Q: The target is ribosomal-protein-alanine N-acetyltransferase from an Acetobacteraceae bacterium.

Target sequence: MILKSEVEKEKRIMRPICMAHVPLLALIDEKCFASDLCWSADLFRSVLETGGWGEFLMLAEMPIGFYLCRSVAGETEILTLGILPEFQGKGLGKYLMESLFKGAKSYKAEEIFLEVEESNFAARRLYQNSGFKILGRRADYYGKGRDAFVMGFRPVWPE

Starting nanobody, numbered sequentially: QVQLVESGGGLVQAGGSLRLSCAASGRTSIINNMGWFRQAQGKEREFVATIFLNNGDTYYTNSVKGRFTISRDDATNTVYLQMNSLKPEDTAIYYCAASQLRRRRYAYDPRFYLYWGQGTQVTVSS

In silico complex, binder last:
């Protein structure tokens, strides 16, 4: 129990996503999201080709989650973020967000934005605990009766 | 794979109307928006209009607001662009395009559209 937790902390790393990883990224995404929300390999490819950036969350040599962002002129948008279901609820979302913020800092982000489904309480809690605030709502964004919150965060970067 | 086929282009006098159609086939369940871009001779491809297939929201470039209407026939996976009060400045090749993104922020940017039709010429004479 304690040993397993210590091994997981010691073995987890973040690895940059590159174009060669697109099939793997699409596979993990399909396991994280319902079919109406998951991305095709082609969409991942297009985002990476147009300046998207992100990382895999690795446990040992196994990718178990990811995030993908796009940055322009001091704004960073979290386009998608997922952790495999069997690894959720273990504090790994916080670890992933910490690495995401290091990347956003290197892009000199002044604001970070995302959309999240209103009913996705786990994701909303992760973002709120990371400093995000609700800025607005988009009706029926994910389908009829499935609204999105627009959330934002204005970081103050440590030295 | 998604395939898009446009139809309805042609030659029309200024003030006239045309209706463009775009039929989608293949793995259409992955499409979240369909729209129209146009490219006039010597210019970059520009956004015209899009419709988000999940909630029906529509967006238009300013120069066509009030004149063009985008709509969808859910039964046939077909999107239409009704173009009224046509002007010579509307002369262009019109391309149907489809994207998996739901974000309005990127709907104006052709780089986020993964699937494209062959294009249909619209020529508006004075």

A: Every structure and outcome here is a computed prediction, not a measurement.

Q: The binder's Arg104, in CDR3, has no steady target contact. If arginine 104 to proline were the only change, would predicted binding stay the same?

A: No, it would fall sharply, with no reliable pose. Lost contacts don't explain this; proline may constrain this version of the loop unfavorably.

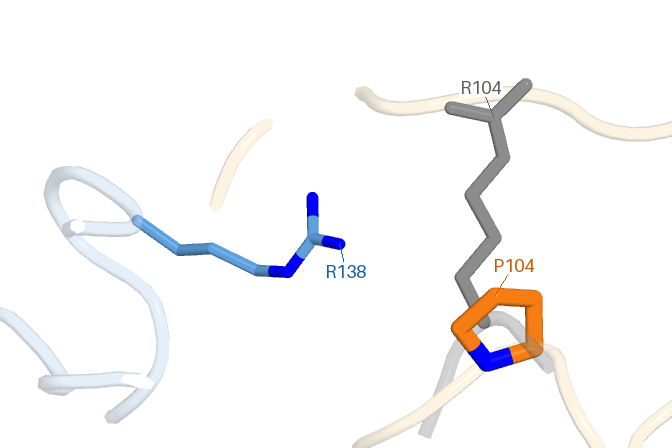
Arginine 104 to proline near target Arg138, with the old side chain gray, the new one orange and target residues blue. These views use one predicted model apiece and draw its polar contacts as dashes; only those that persist from model to model count as bonds in the text.

Q: The binder's Arg105 forms a salt bridge with target Glu75. Could arginine 105 to glycine boost binding?

A: No, predicted binding drops steeply, and no dependable pose emerges. Glycine removes the positive charge and adds flexibility, and either could hurt.

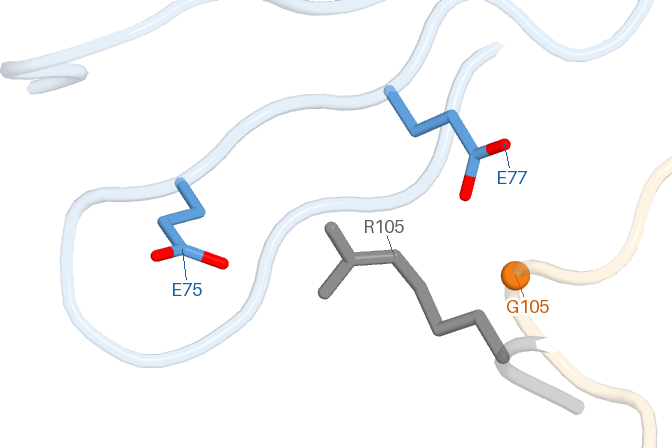
Arginine 105 to glycine, with target Glu75 and Glu77.

Q: The binder's Arg103 pairs with target Glu77 and Glu115, lies against Leu79 and hydrogen-bonds to nearby backbone. Would arginine 103 to tyrosine improve our hit?

A: No, it is a large predicted setback, leaving the pose uncertain. A bulky, neutral ring may fit this acidic site poorly.

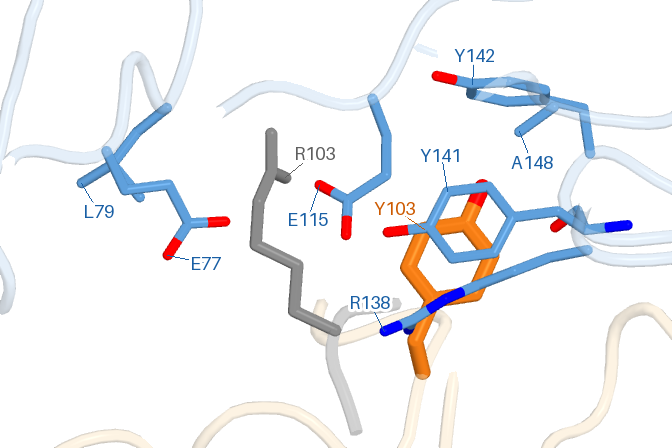
Arginine 103 to tyrosine, overlaid on the earlier pose near target Glu77, Leu79 and Glu115.

Q: In CDR2, Asn54 hydrogen-bonds to the backbone of target Tyr141. Is asparagine 54 to serine an upgrade?

A: Yes, a large predicted upgrade, and it becomes the running best. Serine bonds to the backbones of both Asp140 and Tyr141, and binder Asn55 reaches target Ala139, though binder Arg111 loses a bond to target Ser46. The shorter side chain probably lets the loops sit closer.

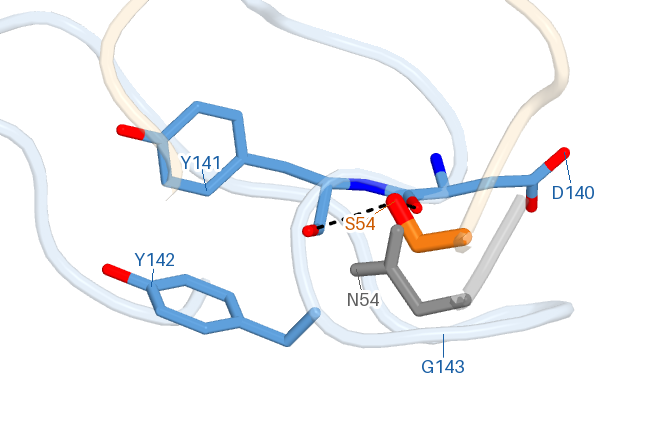
Asparagine 54 to serine, with target Asp140 through Gly143.

Q: Next come arginine 103 to threonine, arginine 104 to proline, tyrosine 106 to tryptophan and phenylalanine 112 to leucine. Arg103 holds the target's glutamates, Arg104 now sits near target Arg138, Tyr106 touches Arg70, Glu77 and Leu79, and Phe112 touches Val47 and Arg70. Does the modelled complex tighten or loosen?

A: It tightens greatly, and all four carry forward. Thr103 hydrogen-bonds to target Glu77 and Tyr141, Pro104 rests on Arg138, Trp106 reaches Val72, and Leu112 adds Ser46. Binder Asp109 also pairs with target Arg70. Relief of charge repulsion at 104 may help, but proline alone fares badly in the starting design, so context seems to matter. No single replacement can take the credit.

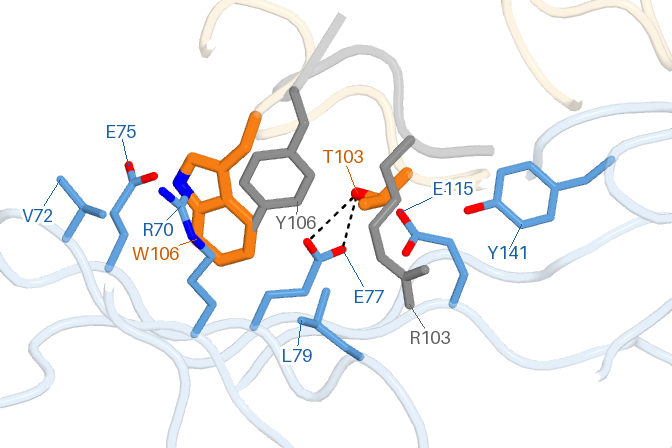
Arginine 103 to threonine and tyrosine 106 to tryptophan, near target Arg70, Val72, Glu77 and Tyr141.

Q: Consider serine 54 to asparagine, arginine 102 to proline, threonine 103 to methionine and leucine 112 to isoleucine. Ser54 bonds to target Asp140 and Tyr141, Arg102 to Asp36 and Tyr141, and Thr103 to Glu77, while Leu112 touches Ser46, Val47 and Arg70. Would predicted binding hold steady?

A: No, it would decrease greatly. Asn54 loses target Asp140, Pro102 keeps only a backbone bond to Tyr141, Met103 packs without hydrogen bonding, and Ile112 just grazes Arg70. These losses probably add up.

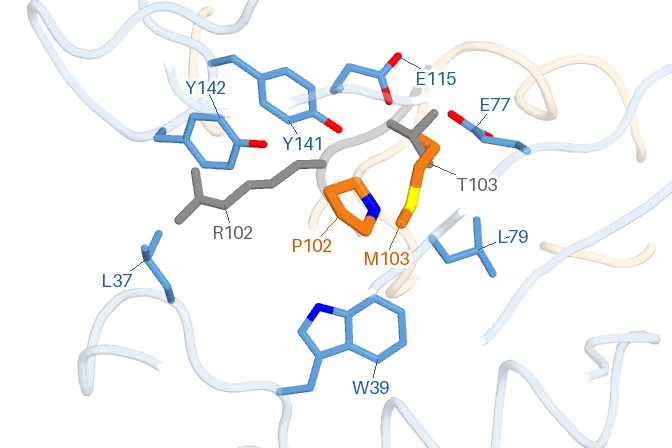
Threonine 103 to methionine and arginine 102 to proline, near target Glu77, Leu79, Tyr141 and Tyr142.

Q: Could serine 54 to aspartate, replacing the binder's link to the Asp140 and Tyr141 backbones, boost binding?

A: No, it is predicted to reduce binding. Aspartate rests on target Gly143 without either bond, and binder Leu101 leaves target Trp39. A negative charge beside Asp140 is probably unwelcome.

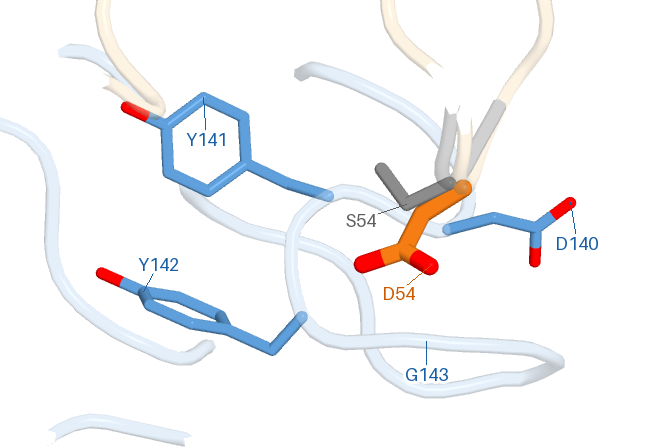
Serine 54 to aspartate, with target Asp140 through Gly143.

Q: The binder's Arg102 bonds to target Asp36 and Tyr141 and lies against Tyr141 and Tyr142. Would swapping in arginine 102 to asparagine improve on the running best?

A: No, the model shows a major setback. Asparagine keeps some Tyr141 contact but loses Asp36 and Tyr142, and binder Leu101 leaves target Leu43. Arginine's length seems necessary to span this site.

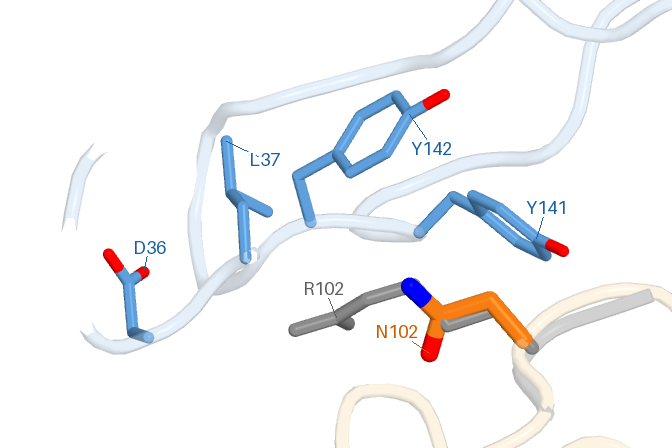
Arginine 102 to asparagine, with target Asp36, Leu37, Tyr141 and Tyr142.

Q: Phe52, in CDR2, makes no consistent target contact. Is phenylalanine 52 to asparagine an upgrade?

A: Yes, a predicted upgrade, giving a new running best. Asparagine only brushes target Tyr141, while binder Ser54 shifts a bond from Tyr141 to Gly143. Removing the ring may let CDR2 settle, though the contacts don't clearly explain the gain.

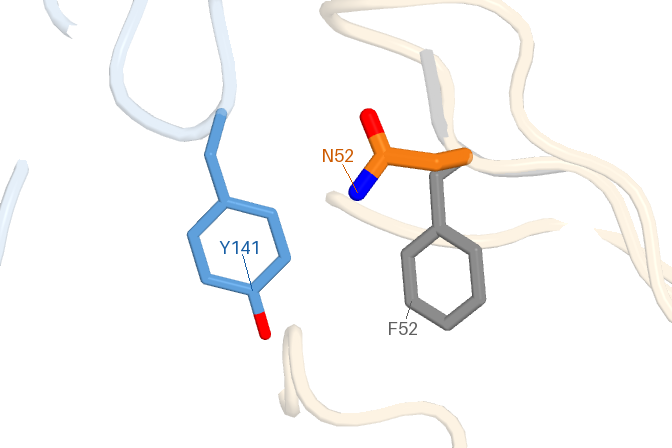
Phenylalanine 52 to asparagine, with target Tyr141.

Q: The binder's Trp106 covers target Arg70, Val72, Glu75 and Glu77, hydrogen-bonding to the last. Does tryptophan 106 to tyrosine tighten or loosen the modelled complex?

A: It loosens it. Tyrosine bonds to the Arg70 backbone but gives up Val72, Glu75 and the Glu77 bond, and binder Arg105 loses its Glu75 salt bridge. The larger ring likely covers these strands better.

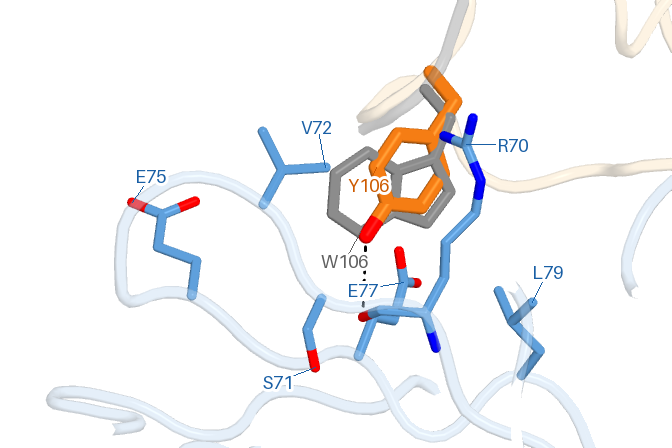
Tryptophan 106 to tyrosine, near target Arg70, Val72, Glu75 and Glu77.

Q: The binder's Leu112 sits against target Val47 and Arg70. With only leucine 112 to phenylalanine, would predicted binding remain the same?

A: No, it would fall a long way. Phenylalanine touches the same residues, while binder Gln100 loses its bond to target Cys38. Extra bulk may displace CDR3, but the contacts hardly explain so large a drop.

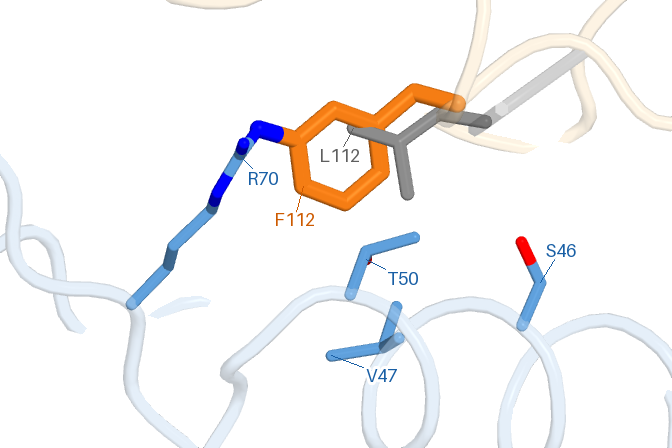
Leucine 112 to phenylalanine, with target Ser46, Val47, Thr50 and Arg70.

Q: Could leucine 112 to isoleucine, at that same contact, boost binding?

A: No, expected binding declines. Isoleucine merely skims target Ser46 and Thr50. Binder Gln100 loses its bonds to the Cys38 and Ser40 backbones, and binder Arg105 loses Glu75. Branching nearer the backbone probably spoils the fit.

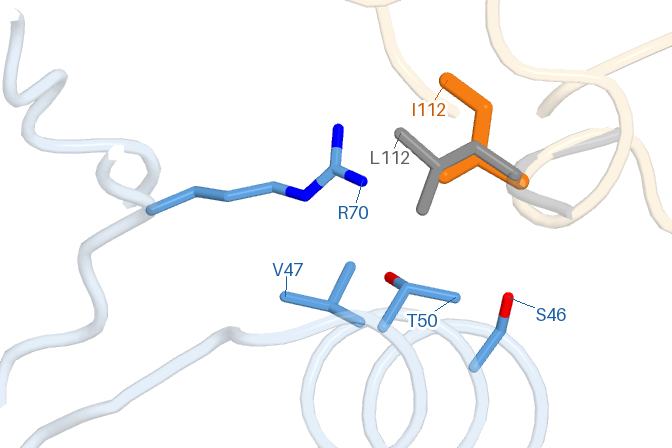
Leucine 112 to isoleucine, with target Ser46, Val47, Thr50 and Arg70.

Q: The binder's Asn55 bonds to the backbone of target Ala139 and rests on Asp140. Would asparagine 55 to tyrosine improve our hit?

A: No, it is a predicted setback. Tyrosine lies on target Tyr141 instead, and binder Arg102 loses a backbone bond there. Binder Asp57 gains a salt bridge with target Arg138, apparently too little to compensate.

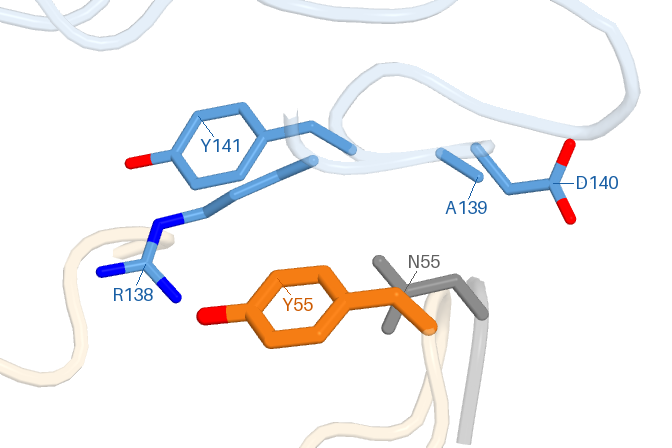
Asparagine 55 to tyrosine, with target Arg138 through Tyr141.

Q: Take leucine 101 to glycine, proline 104 to leucine, arginine 105 to proline and leucine 112 to isoleucine. Leu101 touches target Trp39 and Leu43, Pro104 touches Arg138, Arg105 pairs with Glu75 and Glu77, and Leu112 meets Val47 and Arg70. Is this variant an upgrade?

A: No, it is a severe predicted downgrade, without a trustworthy pose. Losing hydrophobic and charged anchors while moving a proline probably disrupts CDR3, though the blame can't be apportioned.

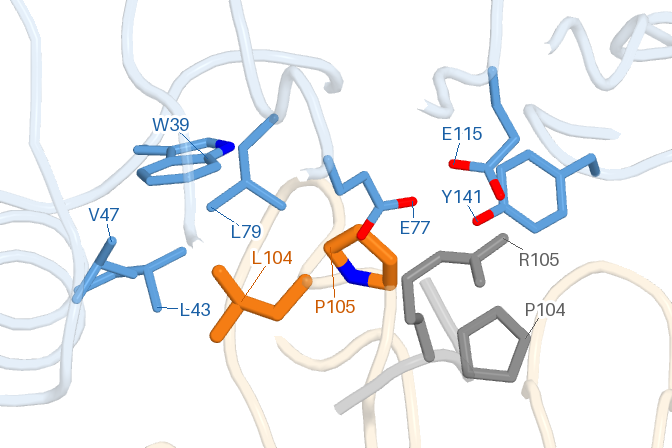
Arginine 105 to proline and proline 104 to leucine, overlaid on the earlier pose near target Glu77, Leu79 and Tyr141.

Q: What about serine 54 to lysine, proline 104 to tyrosine, leucine 112 to asparagine and leucine 114 to tyrosine? Ser54 bonds to target Asp140 and Gly143, Pro104 meets Arg138, Leu112 meets Val47 and Arg70, and Leu114 meets Asp42 and Leu43. Does the modelled complex tighten or loosen?

A: It loosens considerably. Tyr104 bonds to target Arg138, Asn112 bonds to Arg70, and Tyr114 touches Leu43 and Ser46. However, Lys54 makes only glancing contact, binder Gln100 loses both bonds to target backbone, and binder Arg105 loses its Glu77 salt bridge. The new bonds seemingly cannot offset these losses.

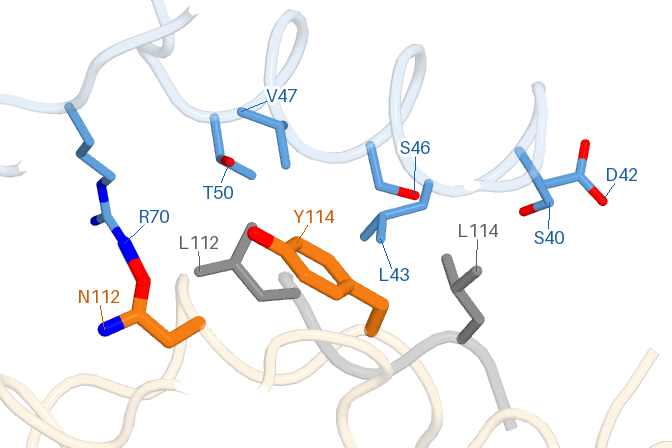
Leucine 114 to tyrosine and leucine 112 to asparagine, near target Asp42, Leu43, Ser46, Val47 and Arg70.

Q: Which design is best overall?

A: The one carrying Asn52, Ser54, Thr103, Pro104, Trp106 and Leu112, with a confidently modelled interface and far better predicted binding than the start.

Its sequence: QVQLVESGGGLVQAGGSLRLSCAASGRTSIINNMGWFRQAQGKEREFVATINLSNGDTYYTNSVKGRFTISRDDATNTVYLQMNSLKPEDTAIYYCAASQLRTPRWAYDPRLYLYWGQGTQVTVSS

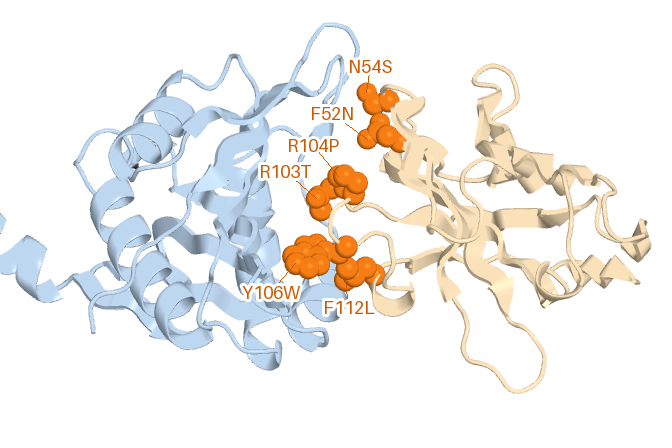
The final complex, with the target pale blue, the binder pale orange and changed side chains as orange spheres.

Q: What does this target want from a binder?

A: The predictions favor compact polar residues at CDR2 positions 52, 54 and 55, with the latter two bonding to the target's backbone between Ala139 and Gly143.

In CDR3, they favor a long arginine at 102 against the target's tyrosines, a positive Arg105 facing its glutamates, a broad Trp106 across its strands, and leucine at 112 beside its Val47. Binder Gln100, Leu101 and Leu114 cover the patch around target Leu43, and binder Asp109 pairs with target Arg70. Thr103 and Pro104 are supported only as part of a combination.

The predictions argue against aspartate at 54, tyrosine at 55 or 103, shortening 102 or 105, and phenylalanine or isoleucine at 112.